# What Holds a Nanobody on a DUF6538 Domain

The target is the DUF6538 domain-containing protein from Sphingomonadaceae.

Target sequence: MLKMRLMTHVRRSSDGGFEVRIVVPPDLQSTVGKANLTKRLGRLSMLEANRRAAPVICHFQRVLEQARAGCDDVGPPAQTALPMSRGQT

Starting nanobody (VHH), numbered sequentially along the chain: QVQLVESGGGLVQAEGSLRLSCLVSGDVPDVFLMGWYRQAPGKQREFVARIFNSGHTKYADSVRGRFTISKDNSKKTLYLQMGSLQPEDTAVYYCRLLDFDDYWGQGTQVTVSS

Backbone model:
């Protein structure tokens, strides 16, 4: 039996829809300028909310990675590790 | 659609200065950060500086104290003020903008002669 539940970082919003919300770690809040990263997904089924949340969560995690990274830049373009980097880094 | 256009590169003598600009065109409602990277011939592209929407900045150790990143939201322009330039700063400089998508400019050449 598969039990449907919300993914981590997805929550119901007060308007009856769903949103992605990631708490910004305290040590990064001054850099990011926010205590939370949020994006409303709208009124959707739970399945659809989880599906649409995945890329948003990934994107917010990239923001946090960039907020931490500054001191360990290792040369390769961090965010161009997509299709053209052939996976080296 | 979003486009980034760098300008301000050129040839300069060592110890000189240049100011790079990156004009952002298009609608970008959720900018999280912008930055500059550079790639010298035969080397990997490397981080130079980034600025978050909060105004917080980060710099590569090799440019700290010599380069200053800034932005002007009213002109939708990112700047890199480069001072005390050295031959090893010679590279193509790329503007980057990260929102839900990751955008890069086509680059502007900076050449520092001795």
């Amino acid at each position: 039996m598969l039990k449907m539940r919300l993914m981590t970082h997805v929550r119901r919003s007060s308007d009856g829809g769903f949103e992605v919300r990631i708490v910004v770690p305290p040590d990064l809040q001054s850099t990011v300028g926010k205590a939370n990263l949020t994006k409303r997904l709208g009124r959707l089924s739970m399945l659809e909310a989880n599906r649409r949340a995945a890329p948003v969560i990934c994107h917010f995690q990239r923001v946090l990675e960039q907020a931490r990274a500054g001191c360990d830049d290792v040369g390769p373009p961090a965010q161009t590790a997509l299709p053209m980097s052939r996976g080296q880094t | 659609q979003v486009q980034l256009v760098e300008s301000g590169g050129g040839l300069v003598q060592a110890e000189g200065s240049l100011r790079l600009s990156c004009l952002v065109s298009g609608d970008v409602p959720d900018v999280f950060l912008m930055g500059w990277y550079r790639q010298a011939p035969g080397k990997q592209r490397e981080f130079v500086a980034r600025i978050f929407n909060s105004g917080h900045t980060k710099y590569a150790d090799s440019v700290r104290g010599r380069f200053t990143i800034s932005k002007d939201n009213s002109k939708k322009t990112l700047y890199l003020q480069m001072g005390s330039l050295q031959p090893e700063d010679t590279a193509v400089y790329y503007c980057r903008l990260l929102d839900f998508d990751d955008y890069w400019g086509q680059g502007t050449q900076v050449t520092v002669s001795s």

Every structure and every effect on binding described here was computed, not measured in a laboratory.

## 1. F52L + S54L + R96G + D99S

Q: The first candidate makes two substitutions in CDR2, F52L and S54L, and two in CDR3, R96G and D99S. How does it compare with the starting design?

A: It is predicted to destabilize the complex, so the starting design remains the working design. There, Phe52 packs against the target's Thr31, Gln66 and Ala67, and the Ser54 side chain hydrogen-bonds to the backbone of Thr31. Arg96 hydrogen-bonds to Gln66 but sits near the like-charged Arg62, and the backbone of Asp99 hydrogen-bonds to His59. The candidate has no reliable modelled pose, so its new contacts cannot be read. One likely factor is that leucine at 54 cannot hydrogen-bond through its side chain.

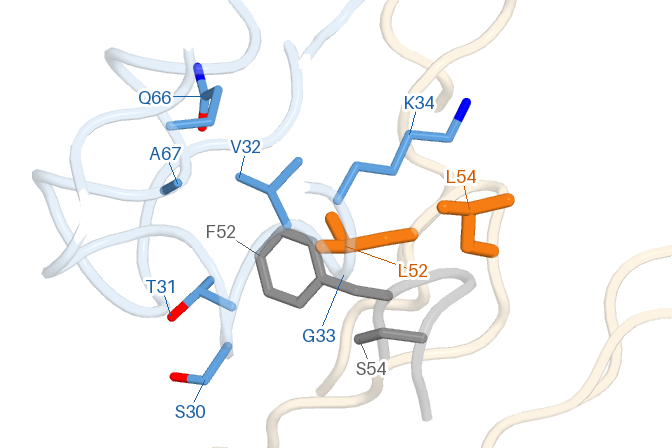
Close-up of F52L and S54L near target residues Ser30, Thr31, Val32, Gly33, Lys34, Gln66 and Ala67, with the old side chains gray, the new ones orange and the target blue. In every panel, a dashed line is a polar contact in that particular model; a bond that most other predictions lack is treated as absent in the text.

## 2. S54A + D102F

Q: This candidate shortens a CDR2 side chain with S54A and replaces an acid in CDR3 with D102F. What happens?

A: The pair is predicted to destabilize the complex, and neither substitution is kept. In the working design, Ser54 hydrogen-bonds to the backbone of the target's Thr31, while Asp102 forms a salt bridge with Arg62. Alanine has no hydroxyl and phenylalanine no charge, so both interactions are probably lost, although the model offers no trustworthy pose to confirm it. The two effects cannot be separated.

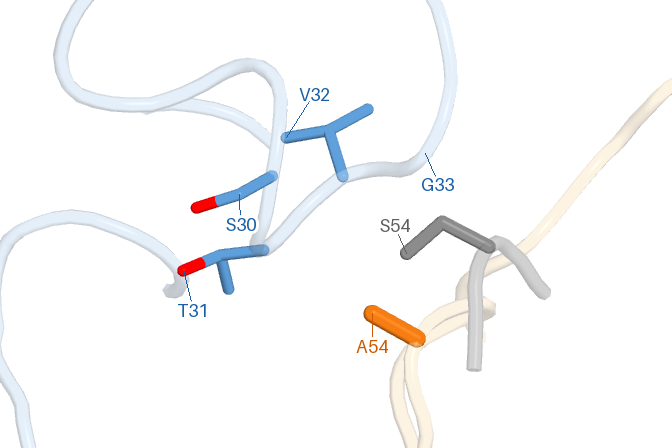
Close-up of S54A near target residues Ser30, Thr31, Val32 and Gly33.

## 3. F52Y + R96Q

Q: Here F52Y adds a hydroxyl to a CDR2 ring, and R96Q removes a positive charge from CDR3. Does the pair help?

A: No; it is predicted to destabilize the complex, and the working design stands. Phe52 packs on the target's Thr31, Gln66 and Ala67, a largely nonpolar role in which an added hydroxyl may be unwelcome. Arg96 combines a hydrogen bond to Gln66 with an unfavorable closeness to Arg62, so its replacement could cut either way. Without a dependable pose, the blame cannot be divided.

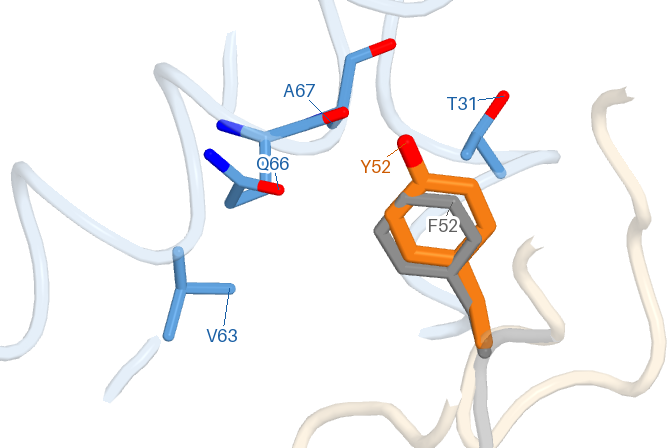
Close-up of F52Y, with the variant laid onto the earlier design's pose, near target residues Thr31, Val63, Gln66 and Ala67.

## 4. F52L + F100Y

Q: Two aromatic positions change together: F52L in CDR2 and F100Y in CDR3. Which way does the prediction go?

A: This candidate is predicted to destabilize the complex, so both phenylalanines stay. Phe52 covers the target's Thr31, Gln66 and Ala67. Phe100 packs on Lys39, Val56 and His59, and its backbone hydrogen-bonds to His59. Leucine lacks an aromatic ring, which may weaken the CDR2 contact, but the new arrangement is not modelled reliably enough to show what each substitution does.

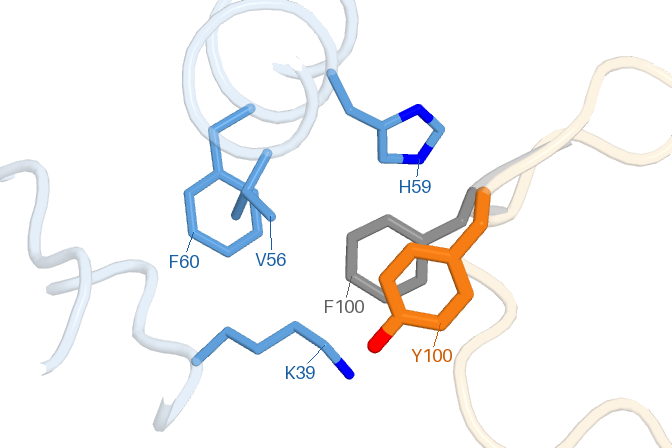
Close-up of F100Y, with the variant laid onto the earlier design's pose, near target residues Lys39, Val56, His59 and Phe60.

## 5. F52Y + H56S

Q: Both substitutions now fall in CDR2: F52Y, and H56S, which shrinks a neighboring side chain. What is the effect?

A: The computed result is again unfavorable: the candidate is predicted to destabilize the complex and is set aside. In the working design, Phe52 and His56 both pack on the target's Thr31, with Phe52 reaching Gln66 and Ala67 as well. Serine is much smaller than histidine and probably covers less of Thr31. With no settled pose, that remains an inference, and the share owed to F52Y is unknown.

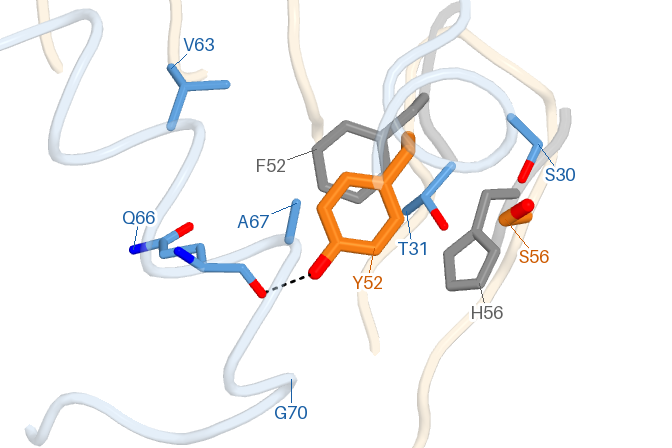
Close-up of F52Y and H56S near target residues Ser30, Thr31, Val63, Gln66, Ala67 and Gly70.

## 6. R96K + D99G

Q: In CDR3, R96K swaps one positive charge for another, while D99G removes a side chain. Does either matter?

A: Together they are predicted to leave the stability of the complex about the same, and the working design is retained. Lys96 still sits near the target's like-charged Arg62, though the hydrogen bond Arg96 made to Gln66 is gone. Gly99 keeps the hydrogen bond to His59, which fits its being made by the backbone rather than the side chain. The pose shifts a little around them.

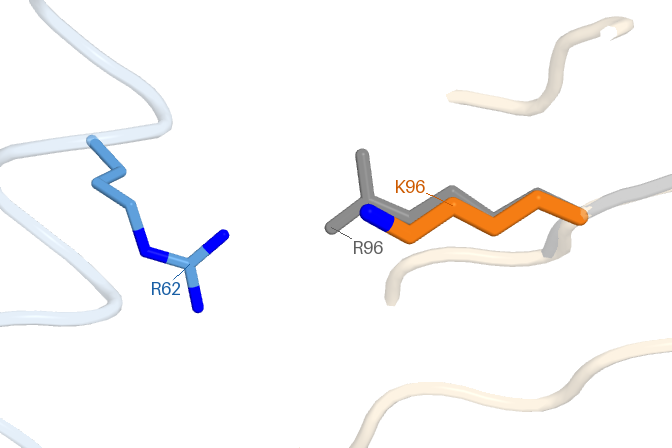
Close-up of R96K, with the old binder laid onto the new pose, near target residue Arg62.

## 7. F32L + K58H

Q: This candidate makes F32L in CDR1 and K58H in CDR2. How does it fare?

A: It is predicted to stabilize the complex by a large margin and becomes the new working design. Phe32 packed on the target's His59, Phe60 and Val63; Leu32 packs on Lys34, Leu37, Phe60 and Val63. His58 keeps the packing on Gly70 but loses Lys58's hydrogen bond to the backbone of Ala67. As the pose shifts, the binder's Asp30 gains a salt bridge with Lys34. Leucine's compact, nonpolar side chain may suit the Leu37–Val63 area, but the gain belongs to the pair.

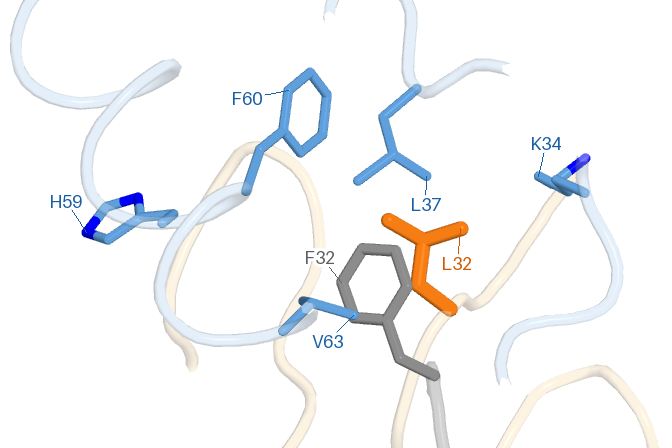
Close-up of F32L near target residues Lys34, Leu37, His59, Phe60 and Val63.

## 8. Y59S + D101L

Q: Starting now from the design with Leu32 and His58, Y59S trims a ring at the edge of CDR2 and D101L puts a nonpolar side chain in CDR3. What follows?

A: The candidate is predicted to destabilize the complex strongly, and the working design keeps Tyr59 and Asp101. Yet the contacts barely explain it. Tyr59 had no steady contact with the target, and Ser59 only grazes Cys71. Asp101 had a marginal touch on His59, which Leu101 loses, and Asp102 stops packing on His59.

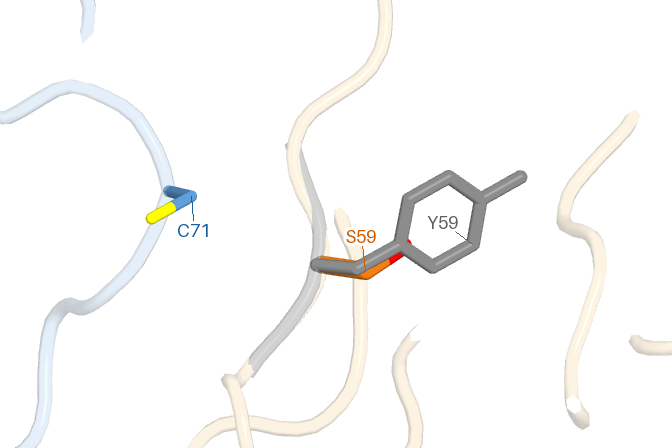
Close-up of Y59S, with the old binder laid onto the new pose, near target residue Cys71.

## 9. Y59W + D99E

Q: Position 59 changes again, this time to a larger ring with Y59W, alongside D99E, which lengthens an acid in CDR3. Is this tolerated?

A: Apparently not: the pair is predicted to destabilize the complex strongly and is dropped. Tyr59 makes no steady contact with the target, and Asp99 only brushes His59 and Phe60. The extra bulk of tryptophan may disturb the loop, but the contacts do not show this, and the candidate's pose is too uncertain to settle it.

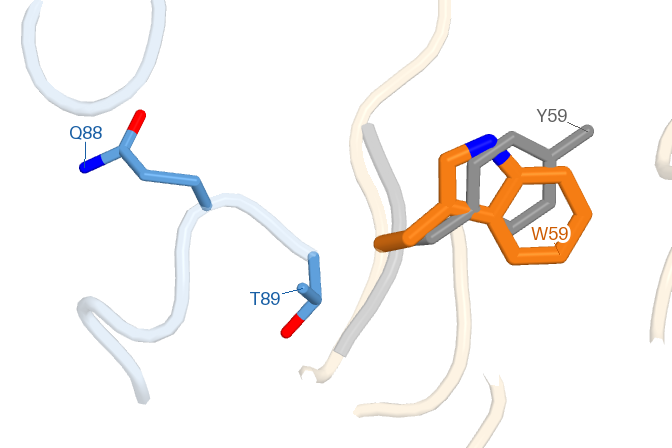
Close-up of Y59W, with the variant laid onto the earlier design's pose, near target residues Gln88 and Thr89.

## 10. R96K + F100I

Q: R96K returns in CDR3, now with F100I, which replaces an aromatic ring by a branched aliphatic chain. What is the result?

A: A large loss: the candidate is predicted to destabilize the complex, leaving the working design unchanged. Phe100 packs on the target's Lys39, Val56 and Phe60 and hydrogen-bonds to His59 through its backbone. Ile100 makes only slight contact with Val56 and His59. Its smaller, nonaromatic side chain probably fills this site poorly. Lys96 remains near Arg62, with the same clash of charges as before.

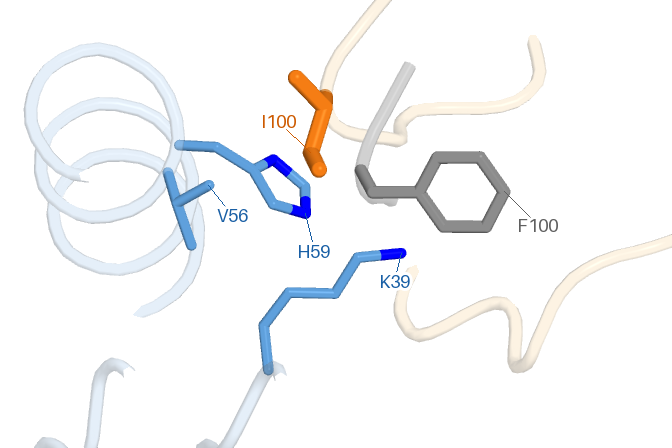
Close-up of F100I, with the old binder laid onto the new pose, near target residues Lys39, Val56 and His59.

## 11. H56V + F100W

Q: H56V makes a CDR2 side chain nonpolar, and F100W enlarges the aromatic ring in CDR3. What does the pair do?

A: It is predicted to stabilize the complex, and both substitutions enter the working design. The binder's Val56 still packs on the target's Thr31. Trp100 packs on Lys39 and Phe60, though it gives up Phe100's contact with the target's Val56 and the backbone hydrogen bond to His59. Tryptophan's broad aromatic surface may compensate, but the pair was not tested separately.

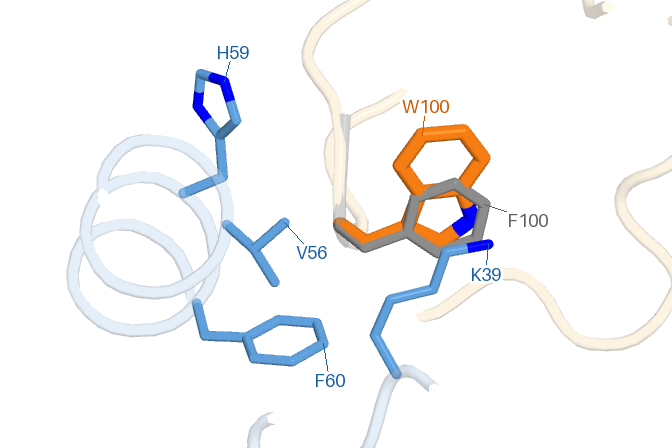
Close-up of F100W near target residues Lys39, Val56, His59 and Phe60.

## 12. P29D + N53H + R96Q + D101A

Q: Four substitutions arrive together: P29D in CDR1, N53H in CDR2, and R96Q and D101A in CDR3. Where do they lead?

A: The set is predicted to stabilize the complex, and all four are carried forward. His53 packs on the target's Lys34, where Asn53 only grazed Val32 and Gly33. Gln96 touches Arg62 lightly, and losing the like charge there is a plausible benefit. Asp29 makes no steady contact, and Ala101 grazes His59 much as Asp101 did. Ser54 also gains a backbone-to-backbone hydrogen bond with Val32. No single substitution can claim the gain.

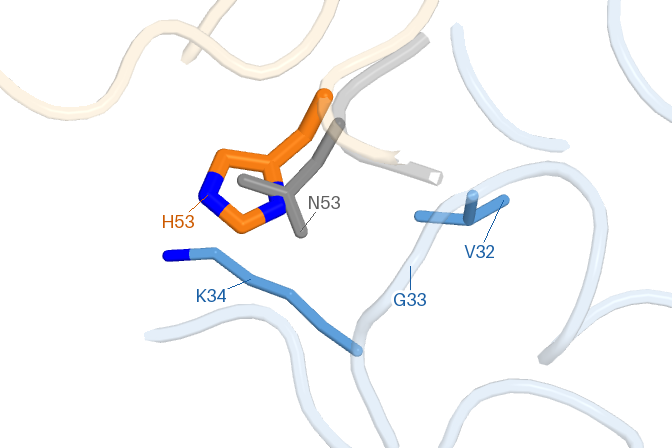
Close-up of N53H near target residues Val32, Gly33 and Lys34.

## 13. V56Y + L98Q

Q: From this updated design, V56Y puts a large ring in CDR2 and L98Q makes a CDR3 side chain polar. Better or worse?

A: Worse: the candidate is predicted to destabilize the complex, so Val56 and Leu98 remain. Tyr56 still packs on the target's Thr31. Leu98 packs on His59, Arg62 and Val63, whereas Gln98 keeps only Val63 and adds a hydrogen bond to Gln66. Arg50 meanwhile loses its own hydrogen bond to Gln66. Polar glutamine probably replaces leucine's nonpolar packing poorly.

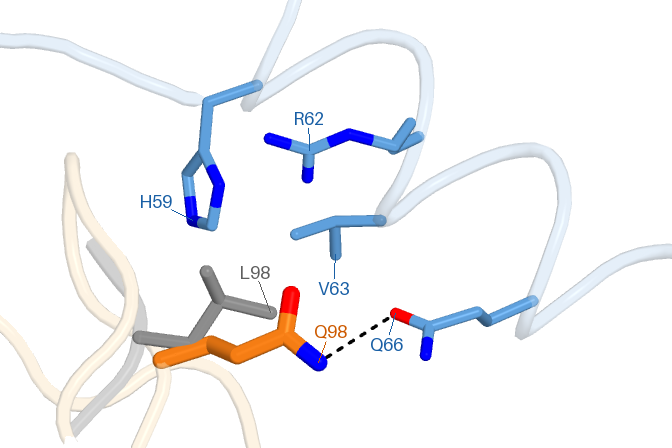
Close-up of L98Q near target residues His59, Arg62, Val63 and Gln66.

## 14. L32Y + L33N + R50N + A101H

Q: This candidate brings polar groups to CDR1 with L32Y and L33N, shortens CDR2 with R50N, and alters CDR3 with A101H. What is the net effect?

A: The complex is predicted to be strongly destabilized, and none of the four is adopted. Tyr32 keeps Leu32's packing and adds a hydrogen bond to the backbone of the target's Thr38. But Asn33 trades packing on Val63 and Gln66 for a hydrogen bond to Gln66, and Asn50 barely reaches Gln66, which Arg50 both packs on and hydrogen-bonds. The lost coverage may outweigh the new polar contacts, including a backbone hydrogen bond from Trp100 to His59.

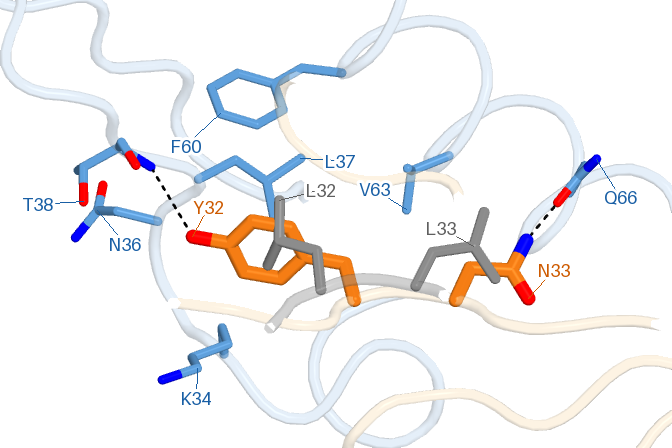
Close-up of L32Y and L33N near target residues Lys34, Asn36, Leu37, Thr38, Phe60, Val63 and Gln66.

## 15. H53N + S54N + Q96R + W100L

Q: H53N and Q96R restore two starting residues, while S54N and W100L bring new ones. Where does that leave the complex?

A: It is predicted to be strongly destabilized, and the working design holds. Asn53 loses His53's packing on the target's Lys34, Arg96 again sits near like-charged Arg62, and Leu100 no longer packs on Val56. Asn54 keeps the hydrogen bonds to the backbone of Ser30 and Thr31 but loses the backbone pairing with Val32. Asp29 gains a salt bridge with Lys39, evidently not enough. Leucine's smaller, nonaromatic side chain is one plausible weakness among several.

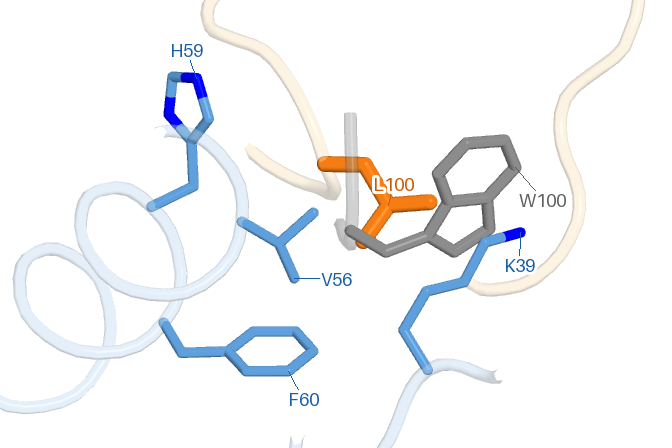
Close-up of W100L near target residues Lys39, Val56, His59 and Phe60.

## 16. F52Y + L98S + W100Y + A101Y

Q: F52Y in CDR2 joins three CDR3 substitutions, L98S, W100Y and A101Y. How does this tyrosine-rich candidate do?

A: It is predicted to destabilize the complex and is not kept. Tyr52 loses contact with the target's Gln66, and Ser98 exchanges leucine's packing for a hydrogen bond to His59. Tyr100 packs on the same residues as Trp100, and Tyr101 gains a backbone hydrogen bond to His59. Elsewhere, Leu33 and Arg50 lose contacts with Gln66. Serine is probably too small to replace Leu98's packing, though the four effects are mixed.

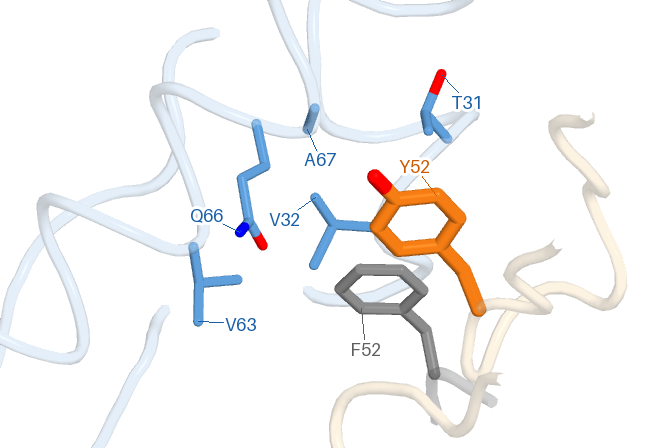
Close-up of F52Y near target residues Thr31, Val32, Val63, Gln66 and Ala67.

## The final design

The best design overall is the one reached at candidate 12. It carries P29D + F32L + N53H + H56V + K58H + R96Q + F100W + D101A and is predicted to stabilize the complex far more than the starting design.

Final nanobody: QVQLVESGGGLVQAEGSLRLSCLVSGDVDDVLLMGWYRQAPGKQREFVARIFHSGVTHYADSVRGRFTISKDNSKKTLYLQMGSLQPEDTAVYYCQLLDWADYWGQGTQVTVSS

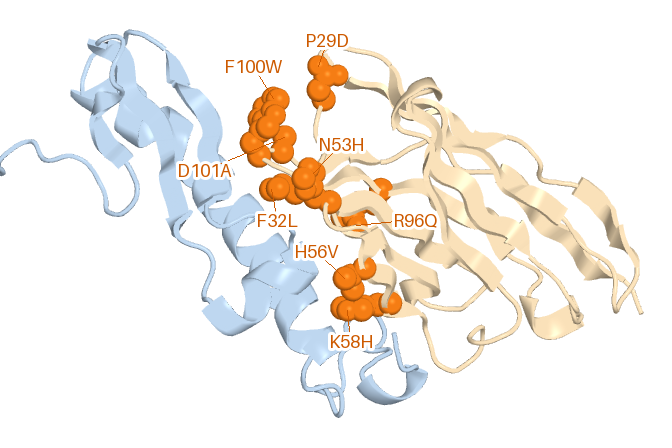
The whole final complex, with the target pale blue, the binder pale orange and the side chains that differ from the start shown as orange spheres.

## What this target wants from a binder

The predictions favor a nonpolar core with polar contacts around it. Leucines at 32, 33 and 98 cover the area around the target's Leu37, Phe60 and Val63; polar replacements at 33 and 98 appear only in losing sets. Position 52 favors phenylalanine: leucine and tyrosine both lose there, though always in company. Position 100 favors a large aromatic, with tryptophan in the best design and isoleucine and leucine in heavily losing ones.

Around that core, the predictions favor Ser54 for the backbone of Ser30 and Thr31, Arg50 for Gln66, and acids at 30 and 102 for Lys34 and Arg62. His53 on Lys34 and a compact Val56 on Thr31 also belong to the best design. At 96, an uncharged glutamine avoids crowding Arg62, although it also appears in one losing pair. Tyr59 is best left alone, for reasons the contacts do not reveal. Since most substitutions were tested together, these remain preferences, not proofs.